Side-chain changes in a nanobody modelled against an ImmA/IrrE family metallo-endopeptidase

The site on this ImmA/IrrE family metallo-endopeptidase from Bacillales posed a mixed chemical problem. A binder had to accommodate a basic loop, an exposed strand edge and helices bearing both acidic and nonpolar side chains. All structures and effects on binding were predictions, not measurements, and may be mistaken.

Target sequence: MDLEVDSKLQQITSTLQARAGSRVNVILESNFPGKRIAGGKYNMGTDTITMYIDEIKRQCKMLFKSLEYFYEYFTVVFAHELGHAEDQELEGLADRMDTAEDFERKQIALRIEENAWCIAKELIPDLDSNFIHEIIEESLLYYRDQVKTETVSVPACIIP

Starting nanobody sequence: EVQLVESGGGLVQPGGSLRLSCAASGFTLSRYYTAWFRQAPGKEREFVAESDTDGDIEYGASVVGRFTMSRDDSKNTVYLQMNSLRAEDTAVYYCAADLQPDKWGGIMYWGQGTLVTVSS

Predicted structure:
């Protein structure tokens, strides 16, 4: 186990949690055990973020052709999960999504991700804005495409 | 509120069978990817089976051919039928539902787990 990498990752999560005022539990694991890829998961039931370090490394290599930006990329992924954890609308949106018709479900899914990224951006002001922007645009591409044919403005980011 | 409750765990002899249930309340299971995972003592959580929203199911290599996942929408319940059980199947089995399955932002619910012990 690489103690230096673990120590810096713990520093990153602690710093961002302090900025958010968050009591979320954070777990670091090697890989998401499921069949789909995932850099992190937020469990609403236990208020826990799990970060999947080897998957994040693979994603970083795919996007940037090296691990040169691994710590920056990890920071962005964690900020996004912290965005879910600190989104006060999330429980209500999830409840609505359960019973909504197909198009409204797509609108709600987009809103959930936009809320998370809006919060995440406020937590990582020190990172290069183009770096963050490209990751956010790639993340939202699928969700935006799902709603484009009947697009109504999704409510803007609300950060008090 | 949202709950996933596993049941049906217990002690079973090698070669035996056991059926686990996972009942959902507060949300509709068939609208989400639902899955079974397990965690043996001292090991990381392992994939067992997953159903997509269409009901198509994938299995982990260690259980394929022995375990069958199914869903009863009228009871809002998923099942795991475990046959030909072996000692290495001993684990806490977890049910999960994945609300936003993408590479950044999965939001998951996990059950509390049910213990399966395969022993003579």
């Amino acid at each position: 186990m690489d103690l230096e990498v673990d120590s810096k990752l713990q520093q990153i999560t602690s710093t961002l949690q302090a900025r958010a005022g968050s009591r979320v539990n954070v777990i670091l694991e090697s890989n998401f055990p499921g069949k789909r890829i995932a850099g992190g998961k937020y469990n609403m039931g236990t208020d826990t973020i799990t970060m999947y370090i080897d998957e994040i490394k693979r994603q970083c290599k795919m996007l940037f052709k090296s691990l040169e930006y691994f710590y920056e990329y990890f920071t962005v992924v964690f900020a996004h999960e912290l965005g879910h954890a600190e989104d006060q609308e999330l429980e209500g949106l999830a409840d609505r999504m359960d019973t909504a018709e197909d198009f409204e479900r797509k609108q709600i899914a987009l809103r959930i991700e936009e809320n998370a990224w809006c919060i995440a951006k406020e937590l990582i002001p020190d990172l290069d804005s183009n770096f963050i922007h490209e990751i956010i645009e790639e993340s939202l591409l699928y969700y935006r495409d799902q709603v484009k044919t009947e697009t109504v403005s999704v409510p803007a980011c609300i950060i008090p | 509120e949202v709950q996933l409750v596993e049941s049906g765990g217990g002690l079973v002899q090698p070669g035996g069978s056991l059926r686990l249930s996972c009942a959902a309340s507060g949300f509709t299971l068939s609208r989400y990817y639902t899955a079974w995972f397990r965690q043996a003592p001292g090991k990381e959580r392992e994939f067992v089976a997953e159903s997509d929203t269409d009901g198509d199911i994938e299995y982990g290599a260690s259980v394929v051919g022995r375990f069958t996942m199914s869903r009863d929408d009228s009871k809002n319940t998923v099942y795991l039928q475990m046959n030909s059980l072996r000692a290495e199947d001993t684990a806490v089995y977890y049910c999960a539902a994945d609300l936003q399955p993408d590479k950044w932002g999965g939001i998951m619910y996990w059950g509390q787990g049910t213990l399966v012990t395969v022993s003579s």

Residues were numbered sequentially along each chain, not by an antibody scheme. Every mutation was in the binder, and each trial was built on and compared with the running best, initially the starting design.

In trial 1, isoleucine 107 to tyrosine, in CDR3, greatly reduced predicted binding. The isoleucine had rested against target Met44, His84 and Leu90, whereas the mutant could not be placed reliably. A long, polar-tipped ring was probably a poor fit for this largely nonpolar recess.

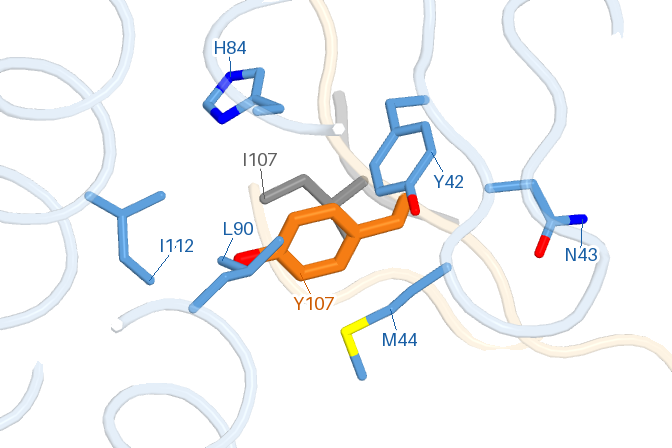
Isoleucine 107 to tyrosine near target Met44, His84 and Leu90, with the old side chain gray, the new one orange and target residues blue. Here and below, any dashes link polar atoms that lie close in one sampled model; the text goes by what most predictions agree on, which may be fewer bonds.

Trial 2, arginine 31 to lysine in CDR1, left predicted binding essentially unchanged. Lysine kept the hydrogen bond to the backbone of target Ala100 but lost that to the backbone of target Asp98, and it still put a positive charge beside target Arg105. The lost bond seemed dispensable. The mutation was not kept.

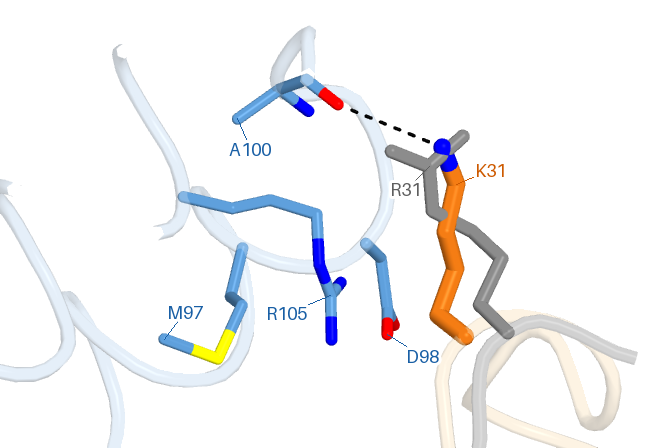
Arginine 31 to lysine near target Asp98, Ala100 and Arg105.

Trial 3 combined tyrosine 32 to tryptophan (CDR1), glutamate 50 to tyrosine (CDR2) and leucine 99 to methionine (CDR3), giving a poorer predicted binder. Tryptophan still hydrogen-bonded to target Asp98, and methionine added target Ala94 to the existing contact with Met97. Tyrosine touched target Arg36 but could not replace the glutamate's salt bridge, a plausible cause that this trial did not isolate.

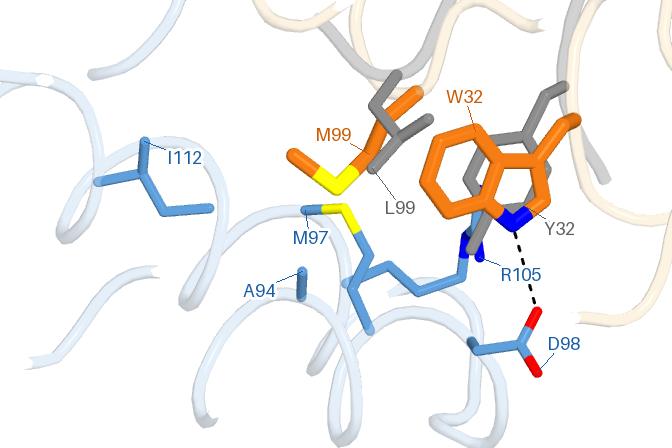
Leucine 99 to methionine and tyrosine 32 to tryptophan near target Ala94, Met97 and Asp98.

In trial 4, aspartate 102 to valine in CDR3 brought a predicted loss. Valine removed a like-charge pairing with target Glu113 and stayed against target Tyr143, but could not hydrogen-bond to it. That bond apparently mattered more than relief of the repulsion.

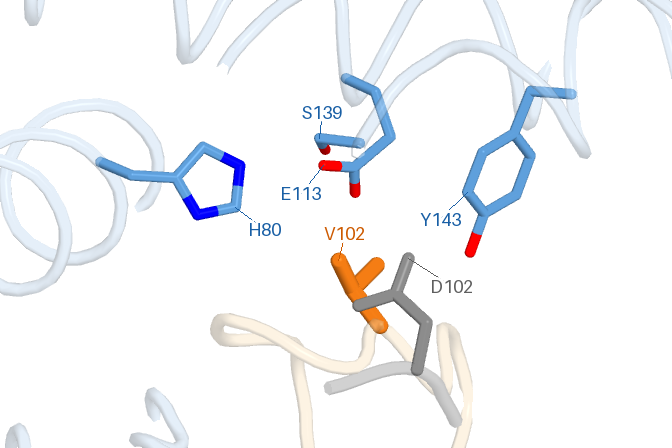
Aspartate 102 to valine near target Glu113 and Tyr143.

Trial 5 made leucine 99 to methionine alone and scored about level with the running best. The longer side chain again reached target Ala94 as well as Met97, without evident benefit, and was not retained. This suggested that the loss in trial 3 involved the other mutations.

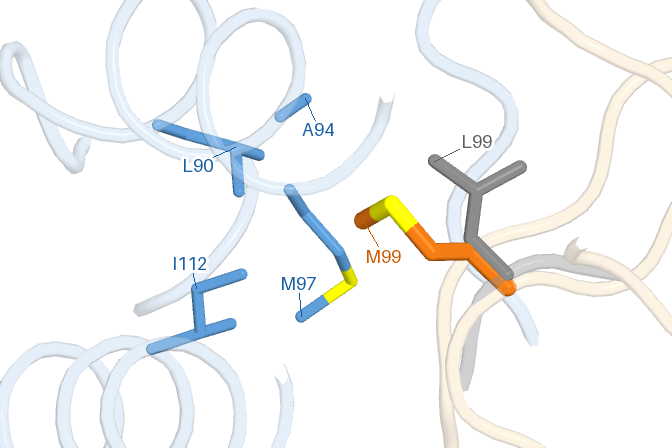
Leucine 99 to methionine near target Ala94 and Met97.

Trial 6 changed tryptophan 104 to phenylalanine, isoleucine 107 to leucine and methionine 108 to leucine, all in CDR3, and predicted binding improved. Phenylalanine exchanged a hydrogen bond with target Tyr73 for packing, and its backbone bonded to target Gly39 and Gly40. Leu107 added target Tyr42 to its neighbors. Leu108 lost target Phe32 but gained a backbone bond to Met44. The loop may have settled more closely along the target strand, although no single mutation could be credited. This design became the running best.

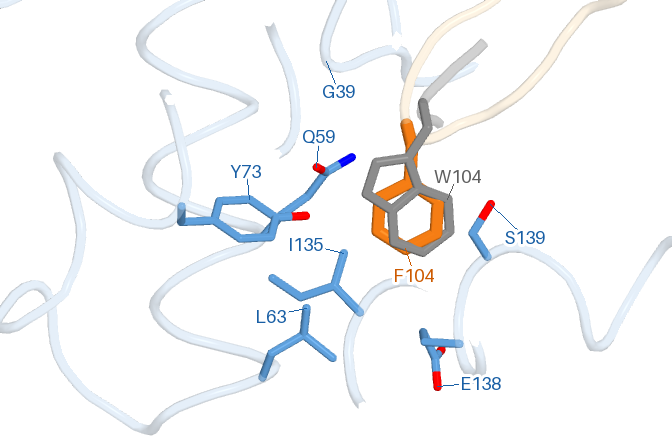
Tryptophan 104 to phenylalanine near target Gly39, Tyr73, Glu138 and Ser139.

Trial 7, glycine 105 to glutamine in CDR3, produced a large predicted loss. The glycine had lain in only glancing contact with target Gly40, His80, Glu81, His84 and Glu113. No dependable complex emerged for glutamine, suggesting that the sparse contacts had not meant spare room.

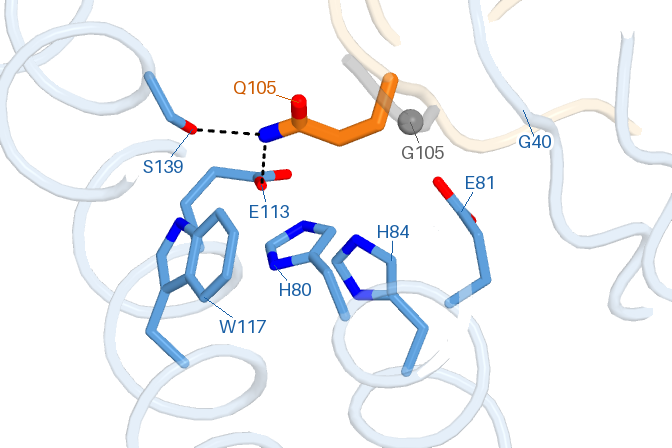
Glycine 105 to glutamine near target His80, Glu81, His84 and Glu113.

In trial 8, glycine 105 to leucine scored far below the running best. Its binding mode was likewise uncertain. Since polar and nonpolar replacements fared alike, the likely problem was bulk, or the loss of a backbone conformation readily available to glycine.

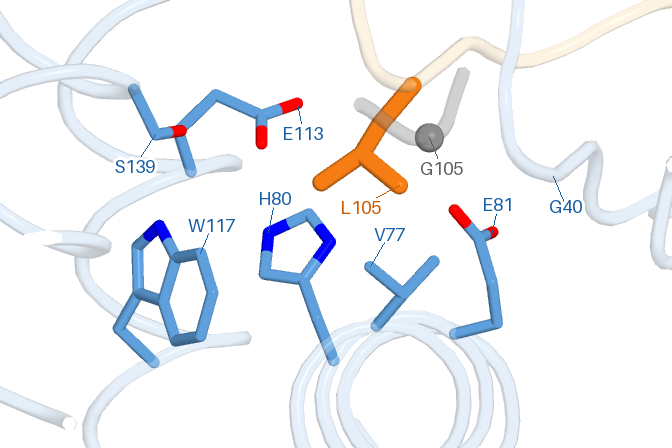
Glycine 105 to leucine near target Val77, His80 and Glu81.

Trial 9 joined glutamate 50 to tyrosine and glutamate 58 to tyrosine (CDR2) with tyrosine 109 to phenylalanine (CDR3), and predicted binding fell sharply. The glutamates had formed salt bridges with target Arg36 and Lys35, respectively, while Tyr109 had lain against target Met44 and Gly45. Removing both acids from beside the basic loop was a plausible cause, but without a trustworthy structure or single mutants it remained conjecture.

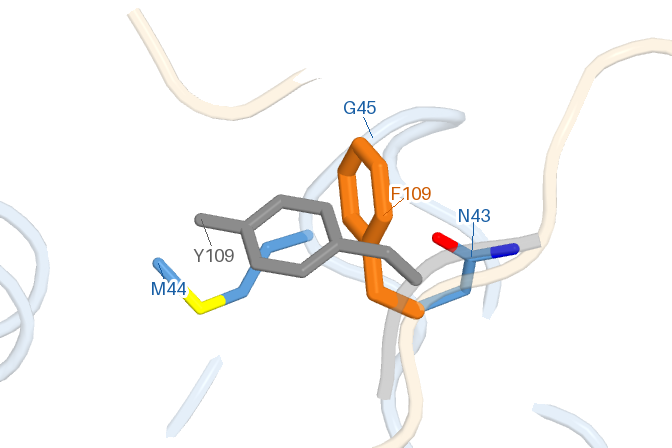
Tyrosine 109 to phenylalanine near target Asn43, Met44 and Gly45.

Trial 10 comprised arginine 31 to glycine, glutamine 100 to leucine (CDR3) and phenylalanine 104 to tryptophan, with no appreciable change in predicted binding. Glycine gave up the arginine's hydrogen bonds along with its repulsion from target Arg105. Leucine traded bonds to target Ala109 and Glu113 for nonpolar contact with Ala109 and Ile112, and tryptophan restored the bond to target Tyr73. Gains and losses may have cancelled, and none of these mutations was carried forward.

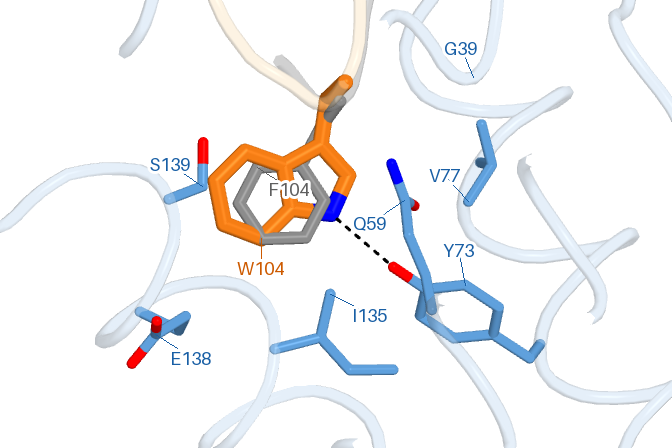
Phenylalanine 104 to tryptophan near target Tyr73, Glu138 and Ser139.

In trial 11, leucine 108 to glutamate gave a better predicted binder. Glutamate preserved the backbone bonds to target Tyr42 and Met44 and touched Asn43 as well as Lys41. An acid probably suited these polar and basic neighbors, although it formed no salt bridge itself. One did appear elsewhere, between binder Arg45 and target Glu29. The mutation joined the running best.

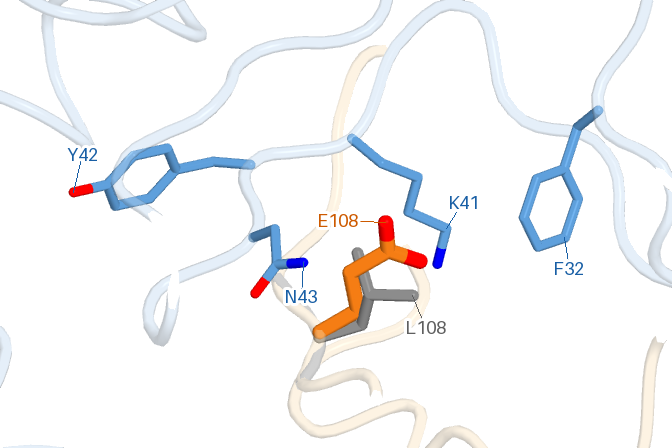
Leucine 108 to glutamate near target Lys41, Tyr42 and Asn43.

Trial 12, tyrosine 33 to leucine (CDR1) with lysine 103 to valine and glycine 105 to lysine (CDR3), strongly reduced predicted binding. Leucine maintained contact with target Arg36, while valine forfeited the salt bridge to target Glu138. The new lysine paired with target Glu113 and hydrogen-bonded to Ser139, but binder Phe104 lost contact with target Tyr73 and Ile135. This fitted the idea that a side chain at position 105 disturbed the loop, though the other mutations could have contributed.

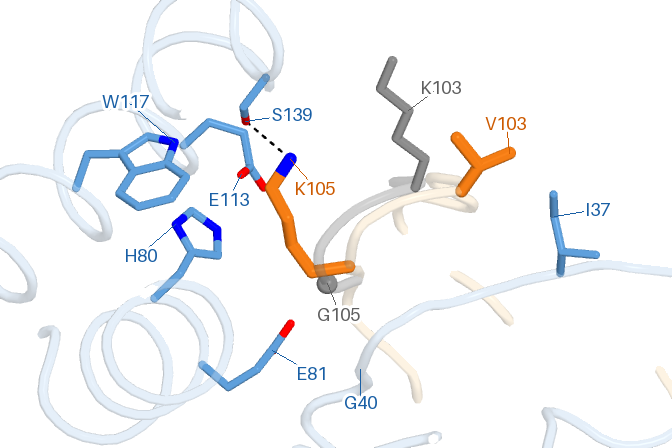
Lysine 103 to valine and glycine 105 to lysine near target Ile37, His80, Glu81 and Glu113.

Trial 13, glutamate 50 to arginine, gave a much poorer predicted binder. The salt bridge to target Arg36 gave way to contact between two arginines, and binder Phe47 lost touch with target Lys35. Together with both trials containing Tyr50, this pointed to a preference for negative charge here.

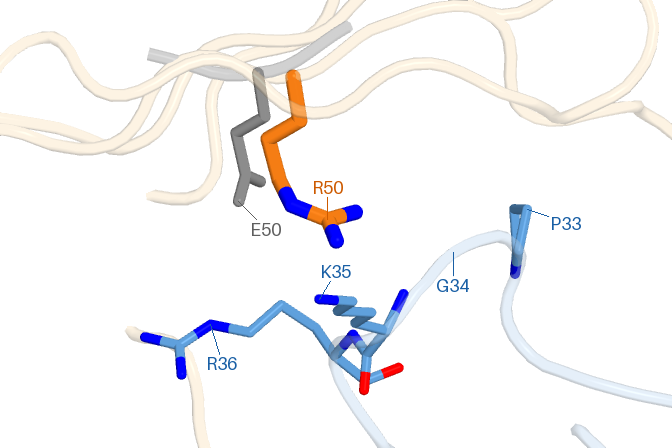
Glutamate 50 to arginine near target Lys35 and Arg36.

In trial 14, aspartate 98 to glutamate in the binder's CDR3 yielded a predicted gain. The aspartate had formed salt bridges with target Arg36 and Lys41, and glutamate kept only the latter. Elsewhere, binder Phe37, Phe47 and Leu99 gained contacts with target Phe32, Gly34 and Met97, respectively, while the bridge from binder Arg45 disappeared. These mixed changes did not clearly explain the gain. This variant became the running best.

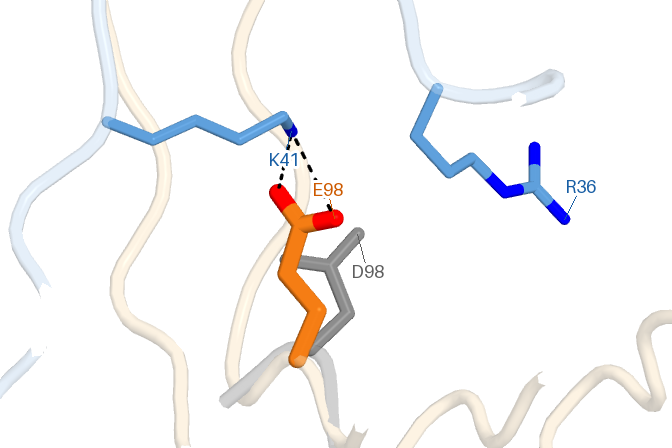
Binder aspartate 98 to glutamate near target Arg36 and Lys41.

With arginine 31 to asparagine, in trial 15, predicted binding was about the same. Asparagine kept the bond to the backbone of target Asp98, lost that to Ala100 and removed the like charge beside Arg105. The position again appeared tolerant, and arginine was retained.

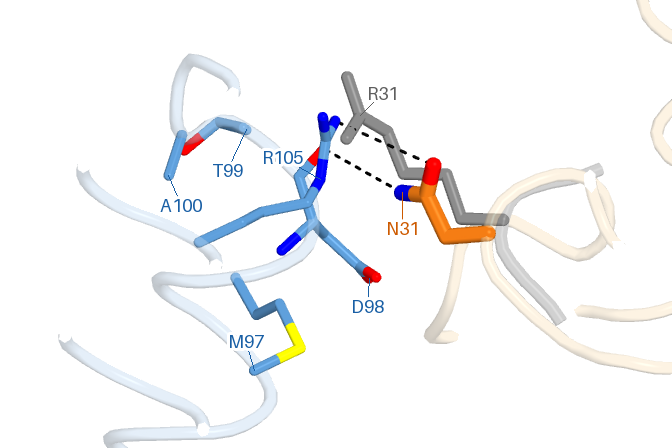
Arginine 31 to asparagine near target Asp98, Ala100 and Arg105.

Trial 16 made aspartate 102 to leucine, phenylalanine 104 to asparagine and leucine 107 to valine, and scored far below the running best. Leucine could not hydrogen-bond to target Tyr143. Asparagine only grazed the pocket where phenylalanine had met target Tyr73, Ile135, Glu138 and Ser139, and valine no longer reached target Tyr42. Each loss could have played a part.

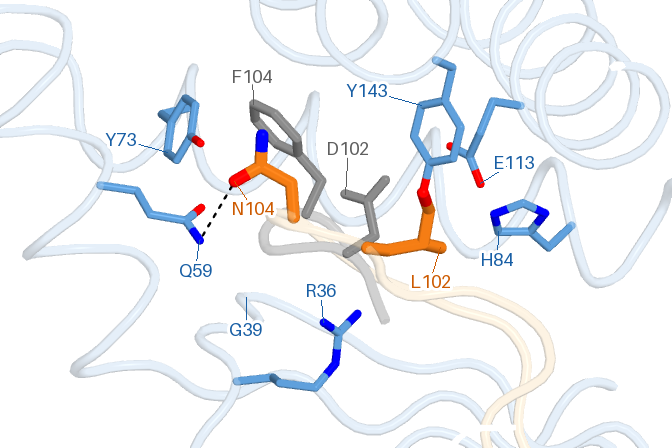
Phenylalanine 104 to asparagine and aspartate 102 to leucine near target Tyr73, Glu113 and Tyr143.

The best design overall was that of trial 14, a far better predicted binder than the start, with a confidently modelled interface. It carried Glu98, Phe104, Leu107 and Glu108.

Final sequence: EVQLVESGGGLVQPGGSLRLSCAASGFTLSRYYTAWFRQAPGKEREFVAESDTDGDIEYGASVVGRFTMSRDDSKNTVYLQMNSLRAEDTAVYYCAAELQPDKFGGLEYWGQGTLVTVSS

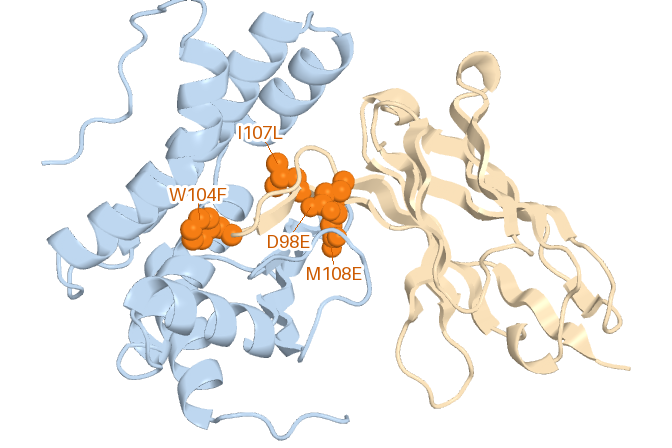
The final complex, with the target pale blue, the binder pale orange and side chains differing from the start as orange spheres.

The predictions favored a CDR3 whose backbone paired with the target from Gly39 to Met44. Within it, they favored an aromatic ring at binder position 104 against target Tyr73 and Ile135, glycine at 105, and a medium-sized aliphatic residue at 107 against target Met44 and Leu90. Acids suited binder position 50 opposite target Arg36, positions 98 and 108 near target Lys41, and position 102 as a hydrogen-bond partner for target Tyr143. Binder positions 31 and 99 tolerated the substitutions tried. The changes to avoid were bulk at 105, tyrosine at 107, loss or reversal of the charge at 50, a nonpolar residue at 102 and, less certainly, a small polar residue at 104.